A minibinder for a winged helix-turn-helix protein

The target is a winged helix-turn-helix domain-containing protein from an unclassified Polynucleobacter.

Target sequence: MMQYLSVFEALGNQTRLNAFNFIYRSGQNGARPKDIIEQYGLDSGTLDFHLKKLMAVNLITLRKGGTKGRYFPNQDLPKGLNQLFAEELLPH

Starting binder: QSVKEVRRAARRLLKRSSRRNLRKIFAKMLSPLRSIKIEDEETREDMEEMKEPLSMLLDIIASGGDDDYDDDDDYGDDDDDDDDDDDDDDQ

Computed backbone of the complex, before any changes:
């Protein structure tokens, strides 16, 4: 029970949930912050704050390939969490 | 007890979001967990573990929290998410 509480608290923001879902859908290609900004009309500082929150609960990882990086879903996500997001069960 | 931790998490969320928004978010996650039929035993058990904290969060958020006169452990909230940091475009 408690292992998921911090995860759901972090996902308890619509912008953060949208960002995580975008990153999850990007899979092994990864997500650039600019693509997330364009999709949801965010500013870069707002997105950076939300991405830091997602990293703090180990939902995403950052990999750098230059001056800017890409964000990826954590490869060690619990199976139930993978199932929840893999099925596109959050369509809105 | 884990109930107290769930209540603290709900209070932190309510500081930043309306009950309406939080209910919408968590109901969207909880509804699929209740309706999906999974044959894989490990995945099903893990999904069952997710249902309880989501259901508890929703219950506290929906009920209005009028039972929380005894929360002397509210010092875990030190993250500052009002900061808007626009420094991601260096080059």
């Amino acid at each position: 029970m408690m292992q998921y509480l911090s995860v759901f608290e972090a996902l308890g923001n619509q912008t953060r949930l949208n960002a995580f879902n975008f990153i999850y859908r990007s899979g092994q290609n990864g997500a650039r912050p600019k693509d997330i900004i364009e999709q949801y009309g965010l500013d870069s500082g707002t997105l950076d704050f939300h991405l830091k929150k997602l990293m703090a609960v180990n939902l995403i990882t950052l990999r750098k390939g230059g001056t800017k990086g890409r964000y990826f879903p954590n490869q060690d996500l619990p199976k139930g969490l993978n199932q929840l997001f893999a099925e596109e069960l959050l369509p809105h | 007890q884990s109930v107290k931790e769930v209540r603290r998490a709900a209070r932190r969320l309510l500081k930043r979001s309306s009950r309406r928004n939080l209910r919408k978010i968590f109901a969207k996650m909880l509804s699929p967990l209740r309706s999906i039929k999974i044959e894989d035993e490990e995945t099903r058990e893990d999904m069952e573990e997710m249902k309880e904290p989501l259901s508890m969060l929703l219950d506290i958020i929906a009920s209005g929290g009028d039972d929380d006169y005894d929360d002397d452990d509210d010092y875990g909230d030190d993250d500052d998410d009002d900061d808007d940091d626009d420094d991601d475009d260096d080059q």

Every structure and binding effect described here is a prediction, and none is measured.

Q: In the binder's first helix, R12 forms a salt bridge with target E9, while loop residue D80 has no steady contact. What does R12S+D80E do?

A: It is predicted to be neutral, so the starting binder remains the parent sequence. S12 only grazes E9 and E80 stays unengaged, suggesting that the salt bridge is dispensable.

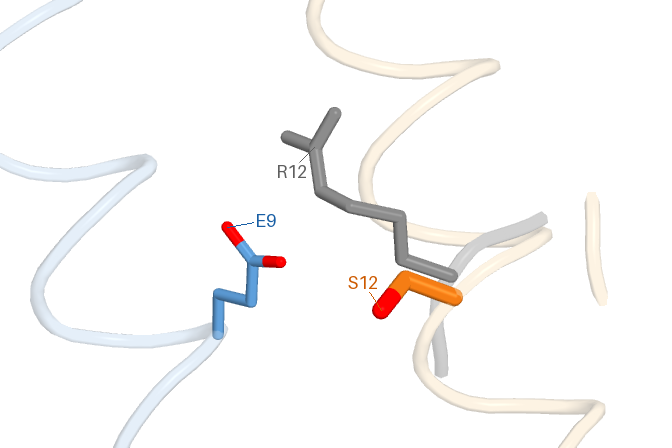
R12S beside target E9, with the old side chain gray, the new one orange and target residues blue, as in all close-ups. These views use one predicted model apiece and draw its polar contacts as dashes; only those that persist from model to model count as bonds in the text.

Q: In the binder's third helix, T43 packs against target K79 and Q83, and L54 against F8. Loop residue D88 is unengaged. How does T43Y+L54K+D88N fare?

A: It ranks far lower, and no reliable bound structure emerges. A charge against the aromatic F8, or a bulky ring at position 43, could be responsible.

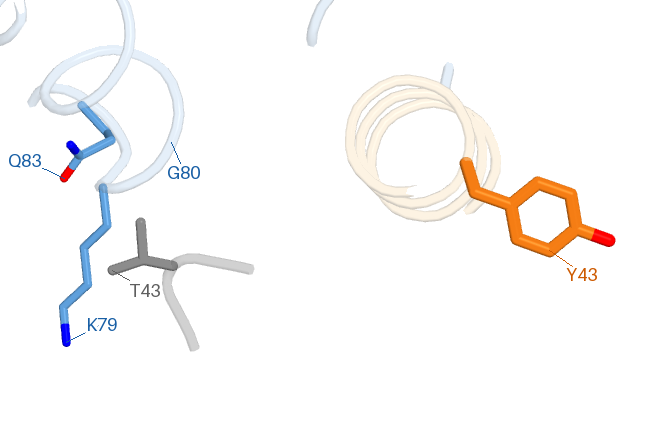
T43Y with target K79, G80 and Q83, the variant overlaid on the parent's pose.

Q: Next to the binder's R12 and its salt bridge, L13 lies against target E9 and G12. What follows from R12K+L13Q?

A: The variant is a much poorer predicted binder. K12 loses steady contact and Q13 merely brushes E9. Since serine is tolerated at position 12, the likelier cause is losing the leucine that covers G12.

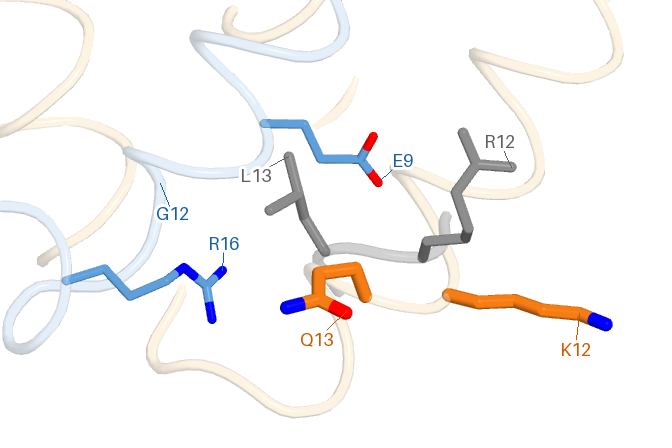
L13Q and R12K with target E9, G12 and R16.

Q: Binder S2 touches target M2; M29, in the second helix, contacts F8, L11, L84 and L90; and M50, in the third, contacts Y4, F8, G80, L81 and L84. What about S2Y+M29L+M50D?

A: It is predicted to be strongly deleterious, with no dependable binding arrangement. Placing aspartate among hydrophobic groups is a plausible cause, though the other replacements may contribute.

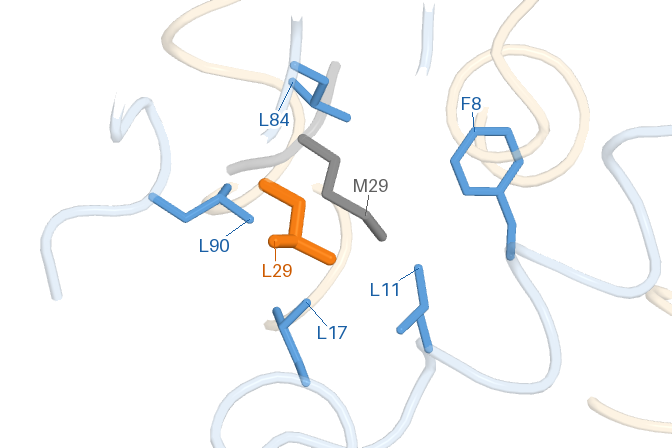
M29L with target F8, L11, L17, L84 and L90, the variant overlaid on the parent's pose.

Q: Binder A9 rests on target L5, L13 on E9 and G12, and E52 on M1. How does A9N+L13F+E52S compare?

A: It ranks far lower. S52 keeps M1, but N9 leaves L5, F13 holds only E9, and the R12 salt bridge disappears. Phenylalanine's failure to cover G12 suggests that shape matters alongside hydrophobicity.

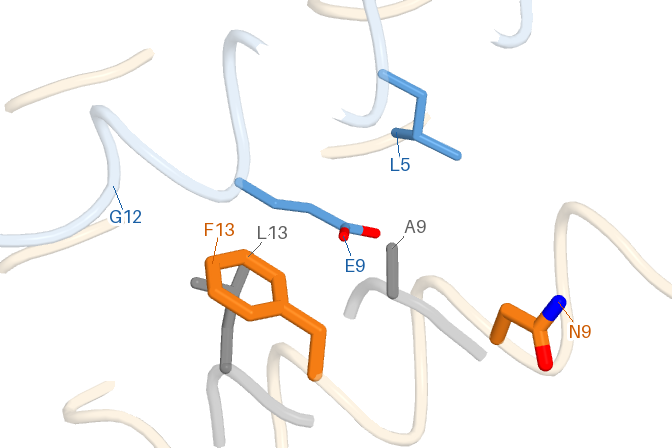
L13F and A9N with target L5, E9 and G12.

Q: Binder loop residue I36 packs against target L89, and E42, in the third helix, forms a salt bridge with K79. What does I36L+E42K bring?

A: It is predicted to be beneficial and becomes the parent sequence. L36 moves to target E87, K42 touches K79 without the salt bridge, and binder I25 gains target L17. These contacts do not readily explain the gain.

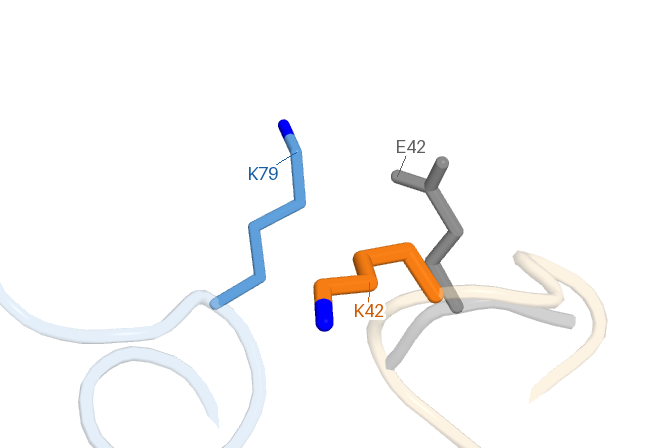
E42K beside target K79.

Q: With binder L13 on target E9 and G12, and E49 against Y4, what happens in L13N+E49M?

A: The result is a much poorer predicted binder. M49 keeps Y4 and N13 hydrogen-bonds to E9, but it leaves G12 and the binder shifts. A polar bond apparently cannot substitute for leucine's fit.

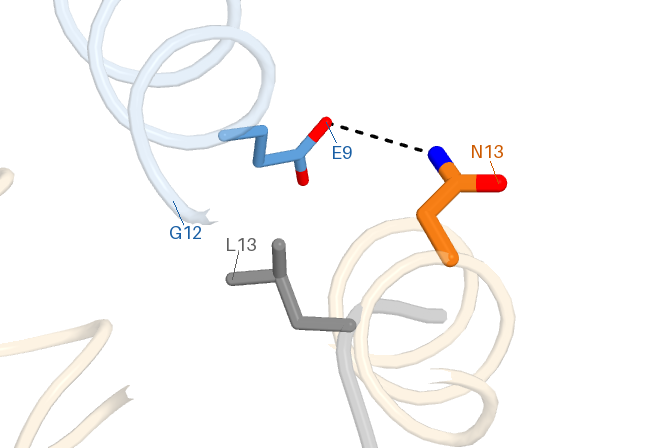
L13N with target E9 and G12.

Q: Binder A9 touches target L5, loop residue S17 grazes G12 and N13, and P32, in the second helix, touches L84. Where does A9V+S17V+P32R rank?

A: It ranks higher and is carried forward as the parent sequence. The binder repositions, with V9 against target L5 and E9, and V17 against N13. R32 hydrogen-bonds to the backbone of L84, E87 and E88 and packs against L89. Arginine suits the carbonyl oxygens exposed at a helix end, although the valines may share the credit.

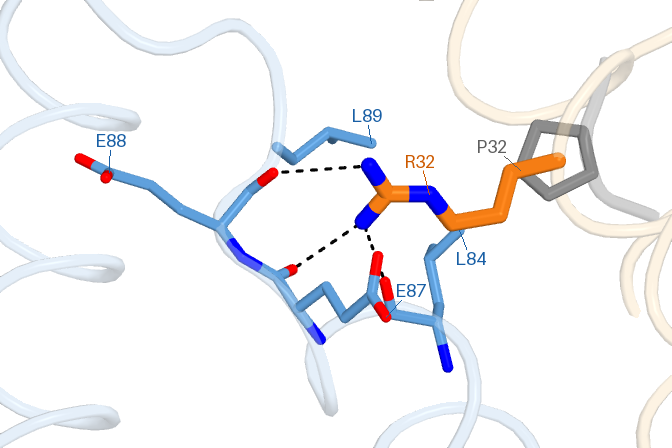
P32R with target L84, E87, E88 and L89.

Q: Binder V6 packs against target L5, while D46, in the third helix, hydrogen-bonds to Y4 and the backbone of K79 and G80. What is the effect of V6N+D46S?

A: A large deleterious effect is predicted. N6 hardly reaches L5, and S46 retains only the G80 hydrogen bond. Either lost packing or lost anchoring could account for it.

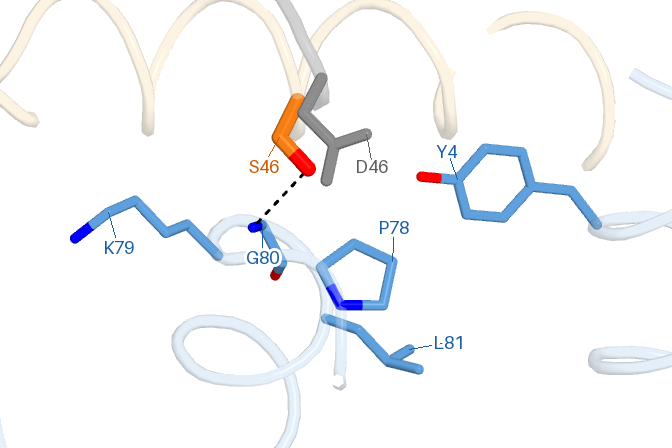
D46S with target Y4, P78, K79, G80 and L81.

Q: In the binder's second helix, K28 lies against target L89 and L90, while A27 is unengaged, as is loop residue D84. How does A27G+K28E+D84E do?

A: Its rank is about the same, and the parent sequence stays. G27 makes no steady contact, and E84 hydrogen-bonds to target T46 without evident benefit. E28 keeps both leucines, so this contact probably depends on the side chain's carbon stem more than its charge.

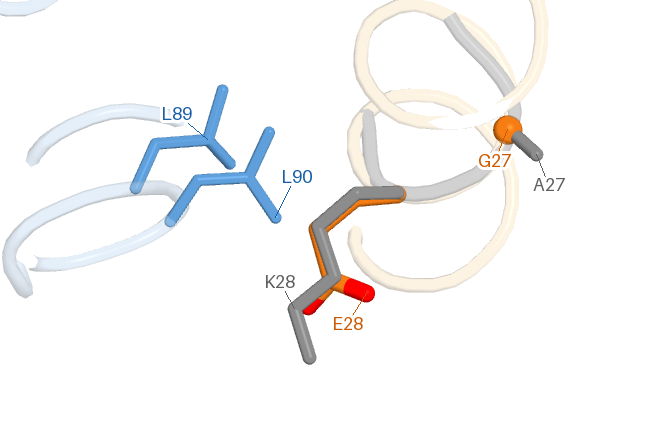
K28E and A27G with target L89 and L90.

Q: Binder L33 contacts target L84, and L36 now contacts Q83. What comes of L33V+L36M?

A: The pair is predicted to be neutral and is not kept. The shorter V33 nearly loses L84, while M36 reaches both Q83 and L84, perhaps compensating.

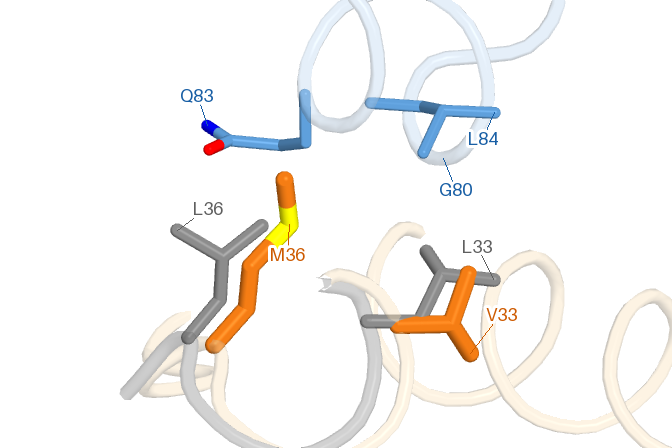
L36M and L33V with target G80, Q83 and L84.

Q: Binder K28 touches target L89 and L90, D46 bonds to Y4 and the K79 and G80 backbone, and D84 is unengaged. How does K28E+D46Q+D84E compare?

A: It is a better predicted binder and becomes the parent sequence. Q46 gives up Y4, keeps the backbone bonds and packs against P78. E28 retains L90, and E84 has no steady partner. Because K28E+D84E is neutral alongside A27G, D46Q probably supplies the gain.

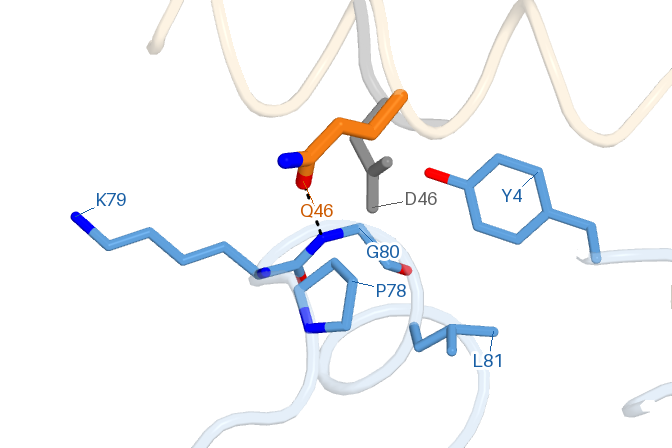
D46Q with target Y4, P78, K79, G80 and L81.

Q: Neither D70 nor D83, in the binder's acidic tail, steadily touches the target. Does D70E+D83E matter?

A: The predicted effect is neutral, leaving the parent sequence in place. Both replacements preserve charge, and the only new contact is a glancing one between E83 and target F49.

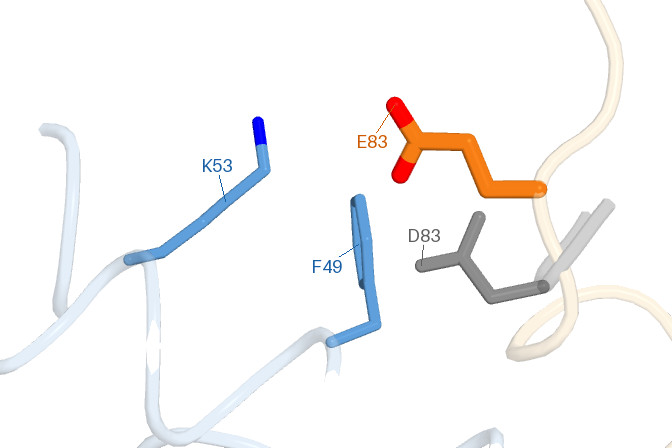
D83E with target F49 and K53, the parent overlaid on the variant's pose.

Q: Binder S2, near the chain's start, and S55, in the third helix, have no steady partners in this parent sequence. What does S2F+S55T do?

A: It ranks about level and is not adopted. T55 remains unengaged, while F2 packs against target M1 and M2. Contact between potentially flexible chain ends may be worth little.

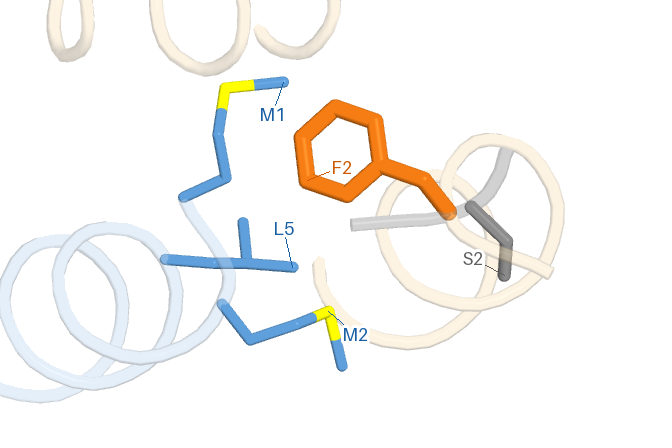
S2F with target M1, M2 and L5.

Q: Binder M29 contacts target F8, L11, L84 and L89, and R32 bonds to the backbone of L84, E87 and E88. How does M29L+R32I fare?

A: It is predicted to be deleterious. L29 keeps only L84, and I32 packs against L84 and E87 without hydrogen bonds. Methionine's reach, arginine's donor groups, or both seem to be missed.

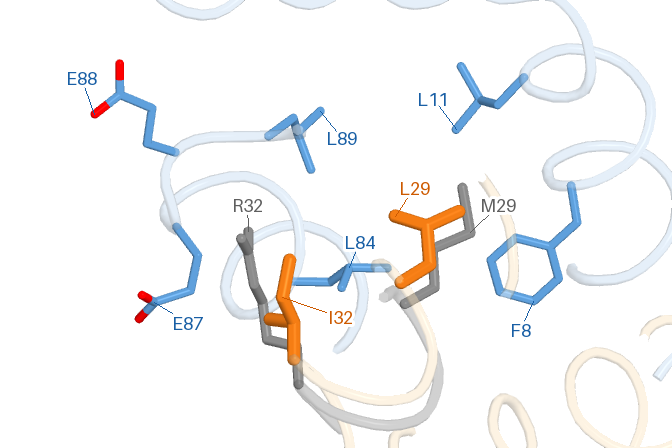
R32I and M29L with target F8, L11, L84, E87, E88 and L89.

Q: In the binder's second helix, I25 lies against target G12, N13, L17 and L90, while T43 touches K79. What about I25Y+T43W?

A: This variant ranks far lower. The binder shifts, putting Y25 against target L17 and L89, and W43 against L77, P78 and L81. Binder L22, Y25 and F26 all miss G12, suggesting that the large rings disrupt a close fit.

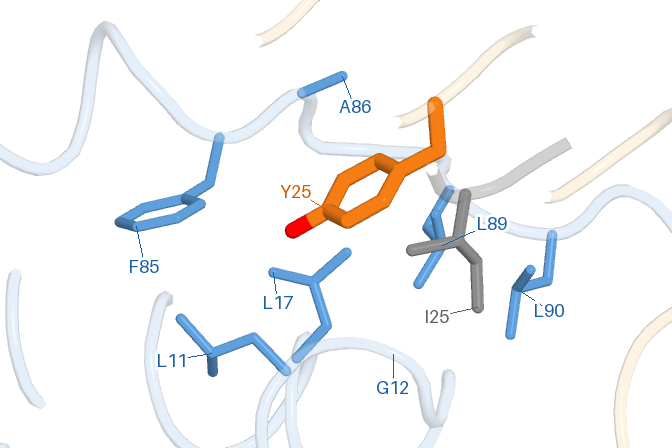
I25Y with target L11, G12, L17, F85, A86, L89 and L90.

Q: Binder L13 covers target E9 and G12, and M47, in the third helix, meets G80 and Q83. What results from L13S+M47F?

A: The prediction is strongly deleterious. S13 loses steady contact, F47 keeps only G80, and the binder moves, taking V6 and V9 off target L5. This fits a need for leucine at position 13, though F47 may also interfere.

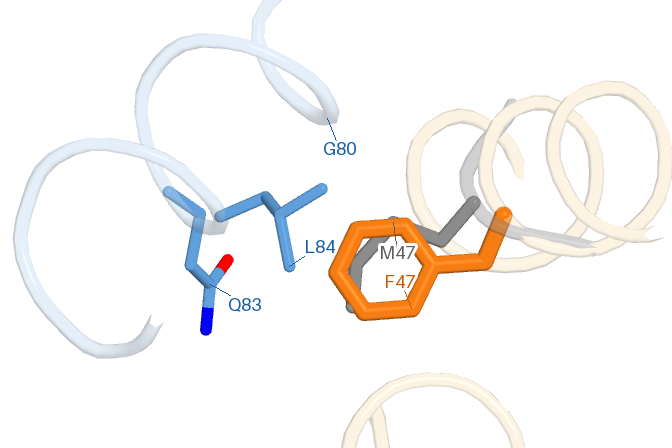
M47F with target G80, Q83 and L84.

Q: Binder R32 bonds to the backbone of target L84, E87 and E88, Q46 to that of K79 and G80, and D83 is unengaged. Where does R32A+Q46N+D83T land?

A: It is a far poorer predicted binder. In a shifted complex, A32 touches only L89, N46 skims Y4, K79 and G80, and T83 stays free. Losing both backbone anchors is the likely reason.

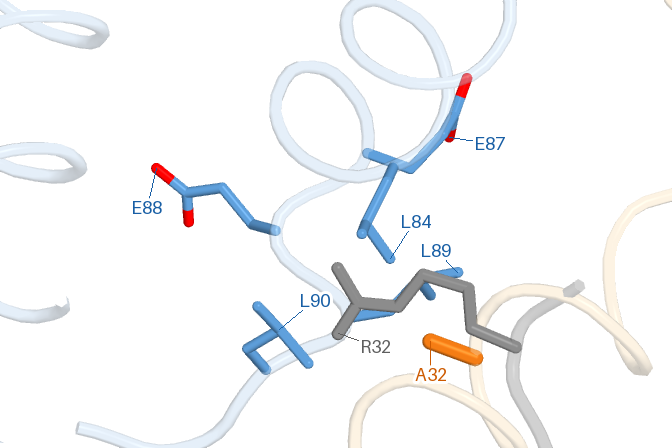
R32A with target L84, E87, E88, L89 and L90.

The best design overall carries A9V+S17V+K28E+P32R+I36L+E42K+D46Q+D84E. It ranks far above the start, with a confidently predicted interface.

Final binder: QSVKEVRRVARRLLKRVSRRNLRKIFAEMLSRLRSLKIEDEKTREQMEEMKEPLSMLLDIIASGGDDDYDDDDDYGDDDDDDDEDDDDDDQ

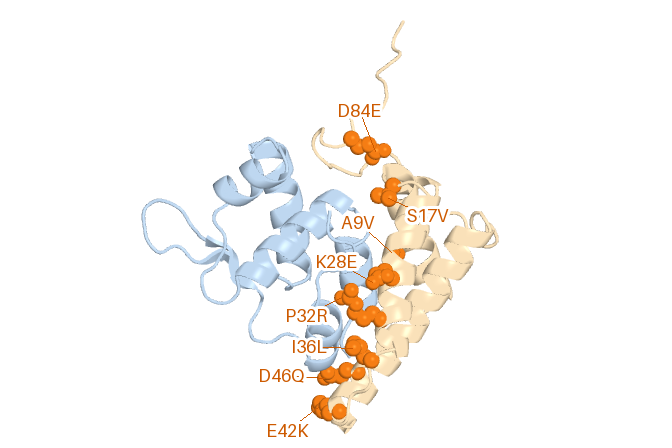
The final complex, with the target pale blue, the binder pale orange and side chains that differ from the start as orange spheres.

Q: What does this target want from a binder?

A: The predictions favor close hydrophobic packing flanked by backbone hydrogen bonds, though combined replacements leave individual roles uncertain. Binder V6 and V9 cover target L5, L13 and I25 fit over G12, and F26, M29, M50 and L54 gather around F8. Arginine at binder position 32 and glutamine at 46 anchor opposite ends of the target helix spanning K79 to L84.

The predictions disfavor polar or charged residues at binder positions 6, 9, 13, 50 and 54, aromatic rings at 13, 25, 43 and 47, and shortening the side chains at 29, 32 and 46. The salt bridges to target E9 and K79 appear dispensable, and extra contacts from the binder's ends bring no predicted advantage.